The binder covers a helix on its target, a bacterial GIY-YIG domain-containing protein, along with a neighbouring strand and an arginine-rich loop. The helix presents a leucine and a tyrosine amid mostly positive charges.

The target sequence is: MDDCARAGEAADGSAHGAALSEWSLYVLETAQGRLYTGISTDVARRLSEHEGGKRGARALRGKGPLTLCYQQVVGDRSRALKLEYRVKQLSVAAKRRLIAGELALDSLLGES

The starting design, a helical minibinder of 64 residues, is: SEEFEEMLEAIEIIVELYKEFGISLEDLTEFYEDRVEDADFDPKEVAELDAYFEKLVREAEKQQ

Predicted starting complex, target first:
Amino acid sequence: MDDCARAGEAADGSAHGAALSEWSLYVLETAQGRLYTGISTDVARRLSEHEGGKRGARALRGKGPLTLCYQQVVGDRSRALKLEYRVKQLSVAAKRRLIAGELALDSLLGES
Amino acid sequence: SEEFEEMLEAIEIIVELYKEFGISLEDLTEFYEDRVEDADFDPKEVAELDAYFEKLVREAEKQQ
């Protein structure tokens, strides 16, 4: 009964043969307390780019240290972009609820 | 470039937001421009991306 035993992981790059990657949505907090929403196929690499300045988002330049507050695998790029838009439109309070696990990310694409 | 091609594909998805969520063109454009600005393309590439974005928005409006 091991969490690492989720057998579905075998569906990574070999399922479709295209340049398909799984996308994650993440939220960072700057040293000034502002929240930044992004998507990436490799959040650890993207965070390093943001901390390094040149390859990271211009909005985050000089805003370090950055804290990763939220990360969730969300699926393909289309779904990730739609979720990114929806999360960016949330009030700060609603973003804090998302971070705290009090707001479900999937609820933002529809009332299902 | 690979980043440029990826942005072209992203624009298609972004314009789907316009059609699917019924957001204002102003909000859509701001979302698009923030992404292009964050990617730091050169001015010629930005002009090409802007033209494609405007083209797809125009096409989406005709389908209203």

All structures and shifts in binding here come from computation, not experiment. At the outset, the binder's Ile13, Leu17 and Phe21 in helix 1, Ile23 in the following loop and Phe31 in helix 2 lie against the target helix, with salt bridges around them. Each round mutates the incumbent, meaning the best design so far.

Round 1, p.Ile23Leu, leaves predicted stability essentially unchanged. Either isomer rests on target Tyr85, and a new salt bridge from binder Asp34 to target Lys88 brings no net advantage. The starting design stays.

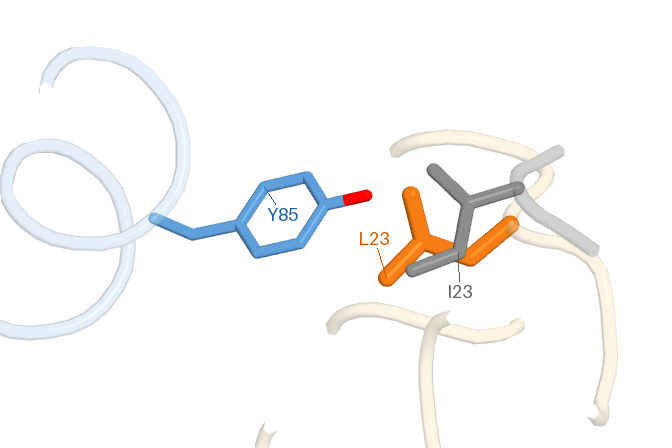
The p.Ile23Leu site beside target Tyr85, with the old side chain gray, the new one orange and target residues blue. In every panel, a dashed line is a polar contact in that particular model; only those that persist from model to model count as bonds in the text.

Round 2 tries p.Met7Leu, which is predicted to destabilize the complex severely. Met7, in binder helix 1, only grazes target Arg77, yet the leucine variant cannot be placed reliably on the target. The contacts do not explain this loss.

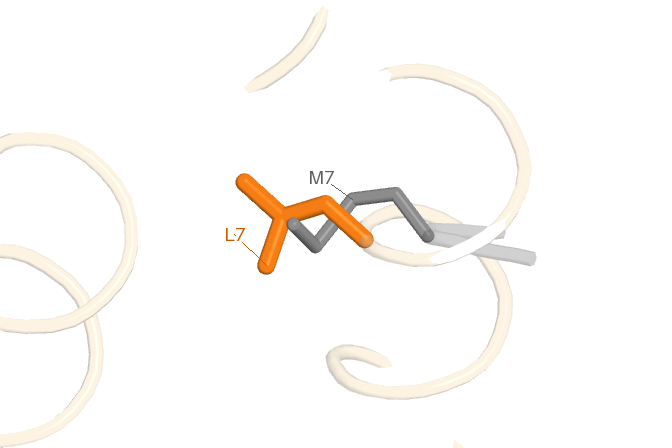
The p.Met7Leu site, with no target residue near enough to draw.

In round 3, p.Ile13Asn underperforms in silico. The binder's isoleucine lies against target Arg77, Ser78 and Leu81, whereas the variant has no dependable binding mode. Asparagine, being both short and polar, may cover that patch poorly.

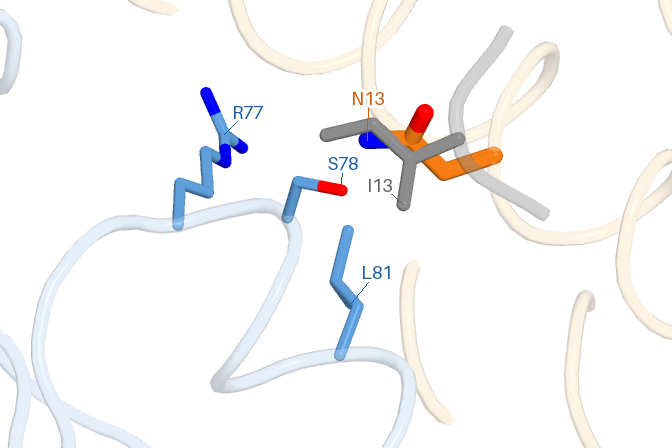
The p.Ile13Asn mutation with target Arg77, Ser78 and Leu81.

Round 4 brings p.Phe21Tyr and a predicted destabilization. The original ring sits against target Lys82 and Arg86, and with tyrosine the binder's placement becomes uncertain. The added hydroxyl may lack room or a hydrogen-bond partner.

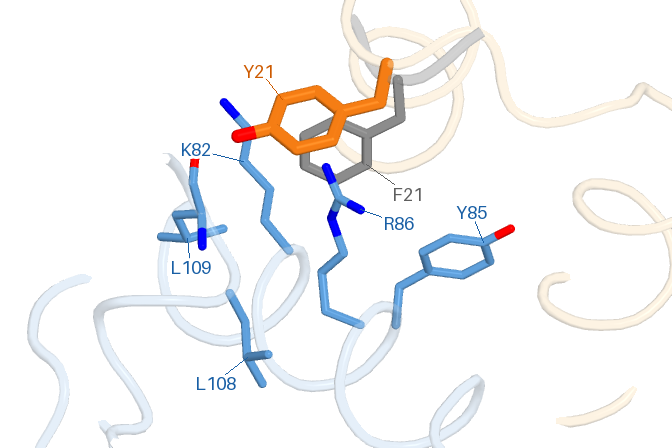
The p.Phe21Tyr variant overlaid on the incumbent's pose, near target Lys82, Tyr85, Arg86, Leu108 and Leu109.

Round 5 combines p.Ala10Trp/p.Leu17Tyr/p.Ile23Arg/p.Asp40Glu and underperforms badly in silico, yielding no convincing complex. In the incumbent, Ala10 skims target Arg77 and Leu81, Leu17 and Ile23 share target Tyr85, and loop residue Asp40 pairs with target Arg58. Extra bulk and charge could disrupt the packing, but no single mutation can be blamed.

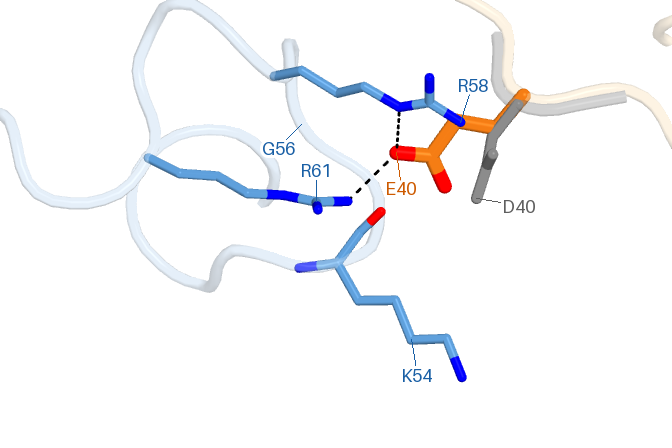
The p.Asp40Glu mutation with target Lys54, Gly56, Arg58 and Arg61.

With p.Leu17Ala in round 6, the complex is predicted to be greatly destabilized. The binder's leucine spans target Lys82 and Tyr85, and the alanine variant finds no reliable fit. A methyl group probably leaves a gap in the middle of the interface.

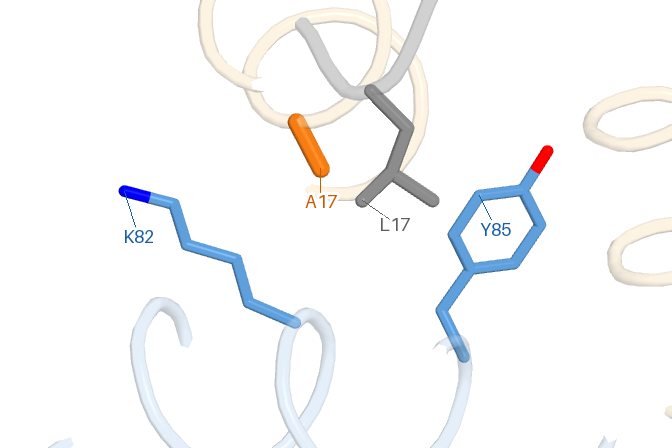
The p.Leu17Ala mutation facing target Lys82 and Tyr85.

Round 7, p.Ile13Val/p.Leu17Ile/p.Phe21Leu/p.Glu37Asp, roughly ties the incumbent in silico. Binder Val13 keeps target Ser78 and Leu81 but loses Arg77, binder Ile17 trades target Tyr85 for Leu81, and binder Leu21 makes only glancing contact. Meanwhile, Asp37 in binder helix 2 gains a salt bridge to target Arg58. Gains and losses may cancel, and the starting design remains the incumbent.

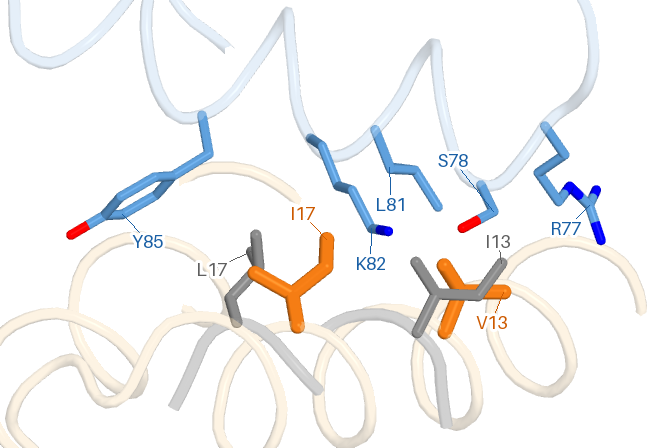
The p.Ile13Val/p.Leu17Ile mutations with target Arg77, Ser78, Leu81, Lys82 and Tyr85.

Round 8 combines p.Ala10Asn/p.Phe21Met/p.Ser24Thr/p.Gln63Ala and is predicted to stabilize the complex. Binder Asn10 hydrogen-bonds to target Arg77, which alanine hardly reached, while the flexible Met21 preserves the packing against target Lys82 and Arg86. Binder positions 24, in the loop, and 63, in helix 3, make no lasting contact before or after. Elsewhere, binder Asp38 gains a hydrogen bond to the backbone of target Ala59, and binder Glu6 loses its backbone hydrogen bond to target Arg77. The new bonds may help, but credit cannot be divided. All four mutations carry forward.

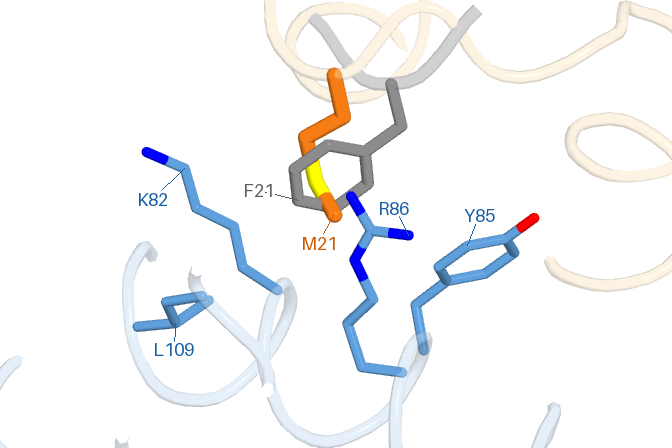
The p.Phe21Met mutation among target Lys82, Tyr85, Arg86 and Leu109.

In round 9, p.Lys62Ala makes no appreciable difference in silico and is not kept. Neither residue at this helix 3 position engages the target steadily, and a new contact between binder Asp40 and target Arg61 brings no evident benefit.

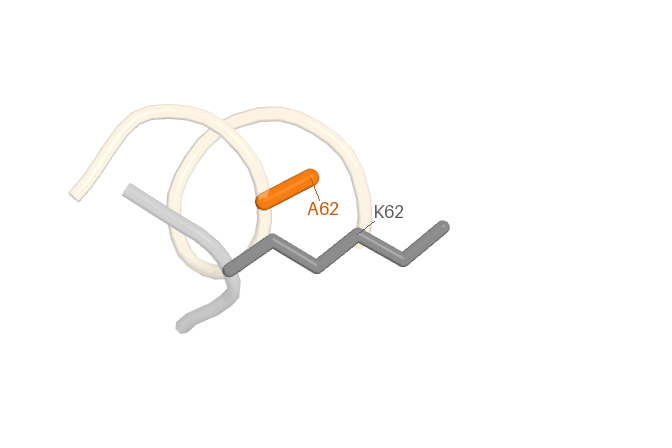
The p.Lys62Ala site, with no target residue within drawing range.

Round 10 tests p.Asp38Tyr, and the predicted destabilization is large. Asp38, in binder helix 2, hydrogen-bonds to target Tyr36 and the Ala59 backbone, rests on target Ala57, and pairs backbone to backbone with target Arg58. The variant has no well-defined position on the target, probably because a bulky ring cannot replace a small carboxylate in that network.

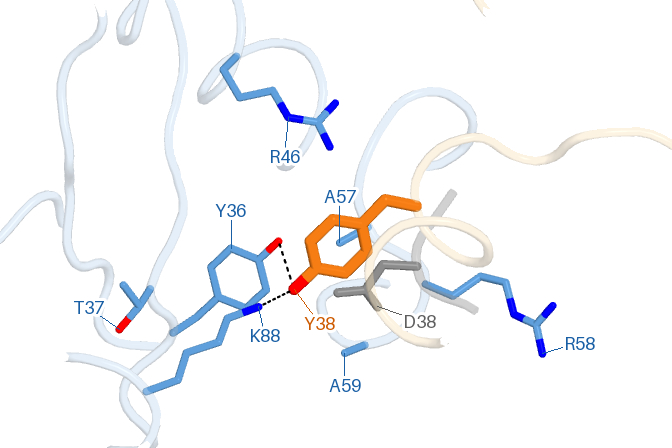
The p.Asp38Tyr mutation with target residues including Tyr36, Ala57, Arg58 and Ala59.

Round 11, p.Phe31Ile, underperforms by a wide margin in silico. In the incumbent, the phenyl ring lies across target Glu84, Tyr85 and Lys88, and without it no trustworthy arrangement emerges. A shorter, branched side chain presumably cannot supply the same broad, flat surface, hydrophobic though it is.

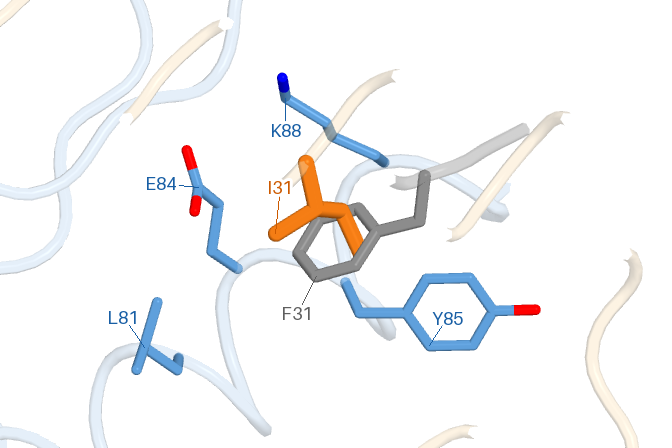
The p.Phe31Ile mutation with target Leu81, Glu84, Tyr85 and Lys88.

In round 12, p.Asp38Arg is predicted to destabilize the complex sharply. The aspartate's bonds to target Tyr36 and the loop give way to an uncertain placement. Arginine adds length and positive charge beside an already basic loop. Together with the tyrosine result, this suggests a site suited to a compact hydrogen-bond acceptor.

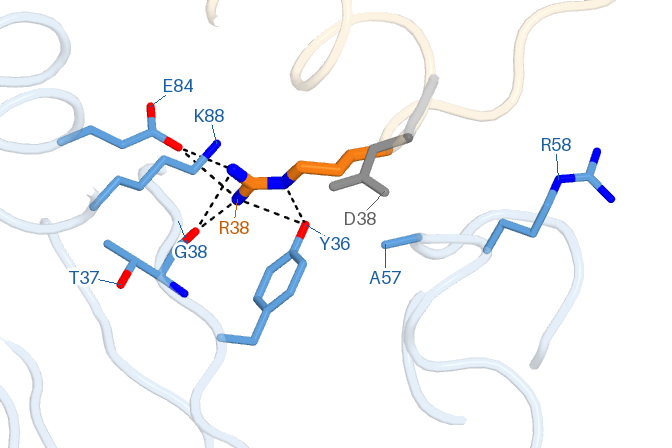
The p.Asp38Arg mutation with target residues including Tyr36, Ala57, Arg58 and Glu84.

Round 13 tries p.Asp27Ala, which outperforms the incumbent in silico and replaces it. This helix 2 position only brushes target Tyr85 with either side chain, so the contacts offer no explanation. Possibly it helps to remove a charge beside the hydrophobic patch, or alanine's preference for helices steadies the binder.

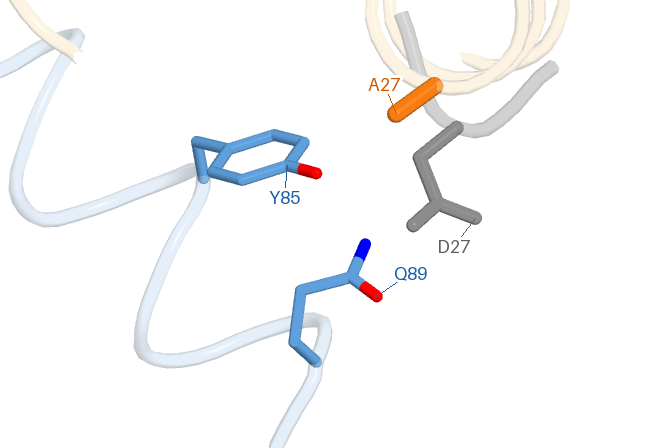
The p.Asp27Ala mutation near target Tyr85 and Gln89.

Round 14, p.Glu9Trp/p.Leu17Glu/p.Arg35Val/p.Asp40Glu, heavily underperforms in silico, with no credible docked structure. It removes the side chains that link binder Glu9 to target Arg77 and binder Arg35 to target Glu84. It also puts a charge where binder Leu17 meets target Leu81 and Lys82, and lengthens the acid paired with target Arg58 and Arg61. Any of these could contribute.

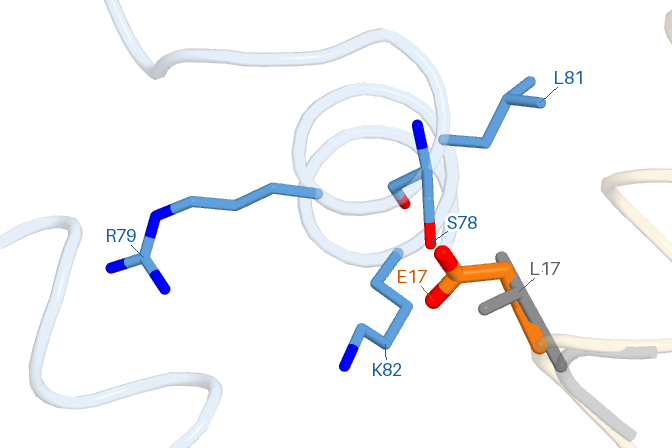
The p.Leu17Glu mutation, with the variant overlaid on the incumbent's pose, near target Ser78, Arg79, Leu81 and Lys82.

Round 15 brings p.Ile23Met and a predicted stabilization. Like isoleucine, methionine leans on target Tyr85. Elsewhere, binder Met21 gains a backbone hydrogen bond to target Arg86 and binder Glu9 settles against target Arg77, while binder Leu17 loses target Leu81. Since leucine made no difference here in an earlier background, the unbranched chain may be what lets the loop sit more comfortably. Met23 is kept.

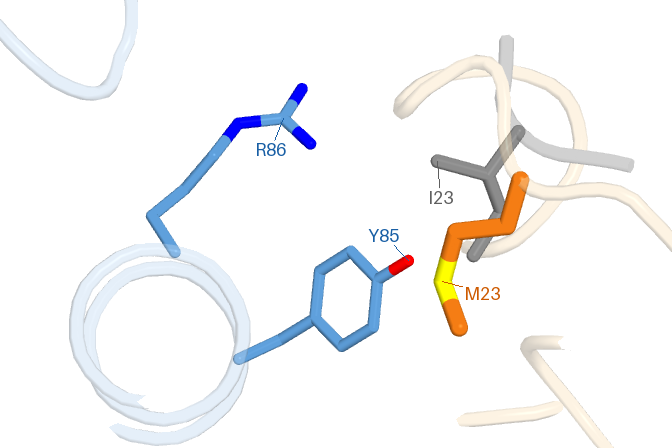
The p.Ile23Met mutation beside target Tyr85 and Arg86.

In round 16, p.Glu20Thr underperforms in silico. Glu20, in binder helix 1, forms a salt bridge with target Lys82, whereas the short, neutral threonine makes no persistent contact. Binder Leu17 regains target Leu81, but binder Ile14 loses it, and the backbone bond from binder Met21 to target Arg86 disappears. The missing charge pair is the simplest likely cause.

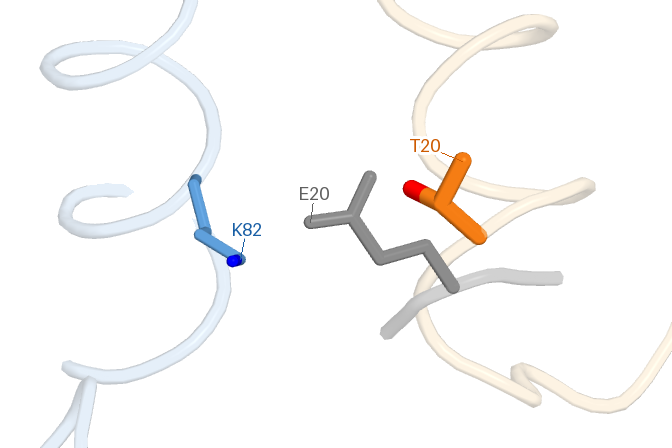
The p.Glu20Thr mutation opposite target Lys82.

Round 17 tests p.Leu17Ile, which is predicted to stabilize the complex. In this incumbent, leucine touches target Ser78 and Lys82, while isoleucine touches Leu81 and Lys82. Moving the branch point seems to exchange a polar neighbour for a better hydrophobic match. The same mutation was part of the tie in round 7, where its companions or the different background may have masked a benefit. Ile17 joins the incumbent.

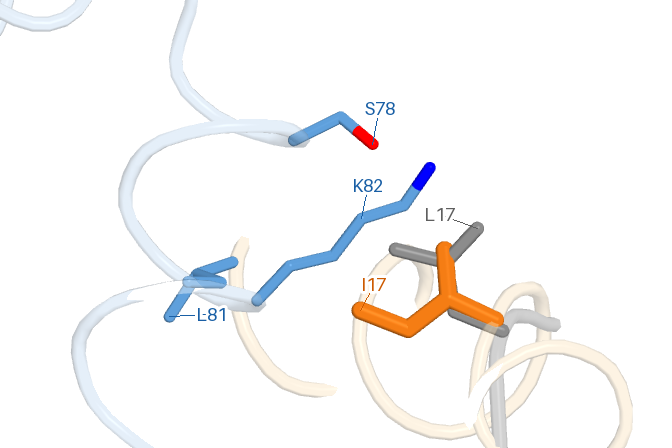
The p.Leu17Ile mutation with target Ser78, Leu81 and Lys82.

With p.Ile13Gln in round 18, predicted stability holds about level, so isoleucine stays. Glutamine covers the same target residues, Arg77, Ser78 and Leu81. Its extra methylene may provide packing that asparagine could not, which suggests that polarity alone is no obstacle here.

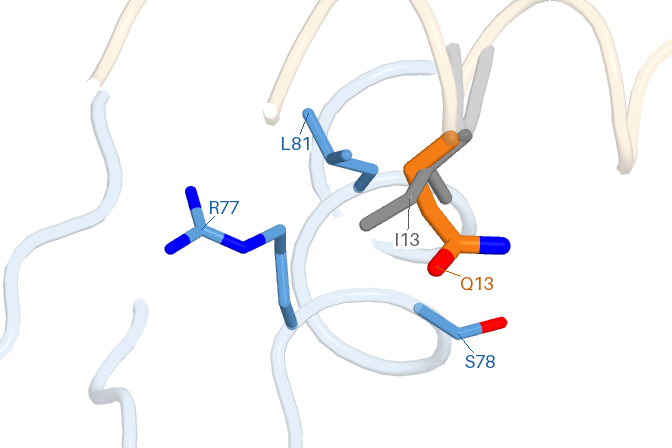
The p.Ile13Gln mutation against target Arg77, Ser78 and Leu81.

Round 19, p.Arg35His, underperforms in silico. Arg35, in binder helix 2, forms a salt bridge with target Glu84 despite the like charge of target Lys88 nearby. Histidine offers Glu84 only a hydrogen bond, and binder Asp38 loses its bond to the backbone of target Ala59. Arginine's reach and charge appear to be worth the repulsion.

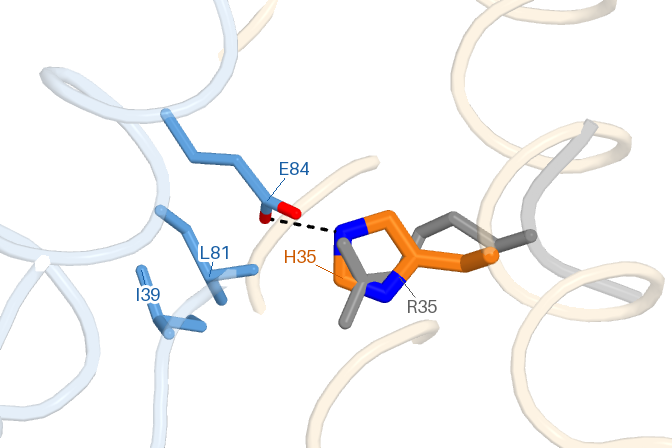
The p.Arg35His mutation with target Ile39, Leu81 and Glu84.

The best design overall is the incumbent from round 17, carrying p.Ala10Asn/p.Leu17Ile/p.Phe21Met/p.Ile23Met/p.Ser24Thr/p.Asp27Ala/p.Gln63Ala. It far outperforms the starting design in silico, and its interface is predicted with confidence.

Its sequence is: SEEFEEMLENIEIIVEIYKEMGMTLEALTEFYEDRVEDADFDPKEVAELDAYFEKLVREAEKAQ

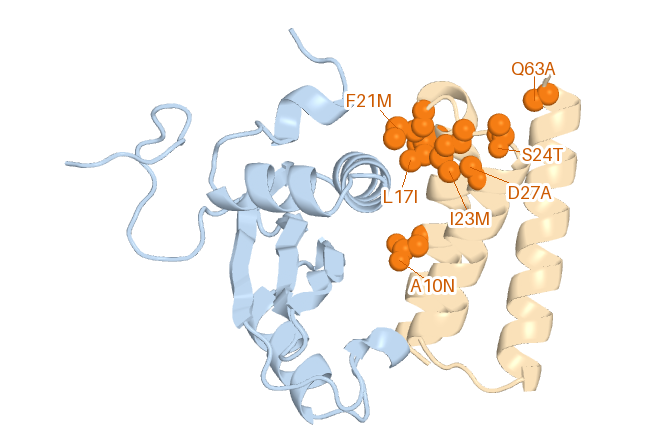
The whole final complex, with the target pale blue, the binder pale orange and side chains that differ from the start as orange spheres.

For this target, the predictions favor a closely fitted hydrophobic strip over its Leu81 and Tyr85 and alongside its Lys82 and Arg86. On the binder, that means Ile14 and Ile17 against the leucine, and flexible Met21 and Met23 plus aromatic Phe31 against the tyrosine. Binder position 13 accepts isoleucine or glutamine, and alanine is preferred to aspartate at 27.

Around the strip, the predictions favor complementary polar groups: binder Asp38 bonded to target Tyr36 and the loop backbone, binder Glu20 opposite target Lys82, and binder Arg35 opposite target Glu84. The final model also pairs binder Glu3 with target Arg55, binder Glu9 and Asn10 with target Arg77, and binder Asp40 with target Arg61, though none of these is tested alone. The binder changes they disfavor most are large side chains at 38, alanine at 17, isoleucine at 31 and, for no evident reason, leucine at 7. Asparagine at 13, tyrosine at 21 and giving up the salt bridges at 20 or 35 are also best avoided.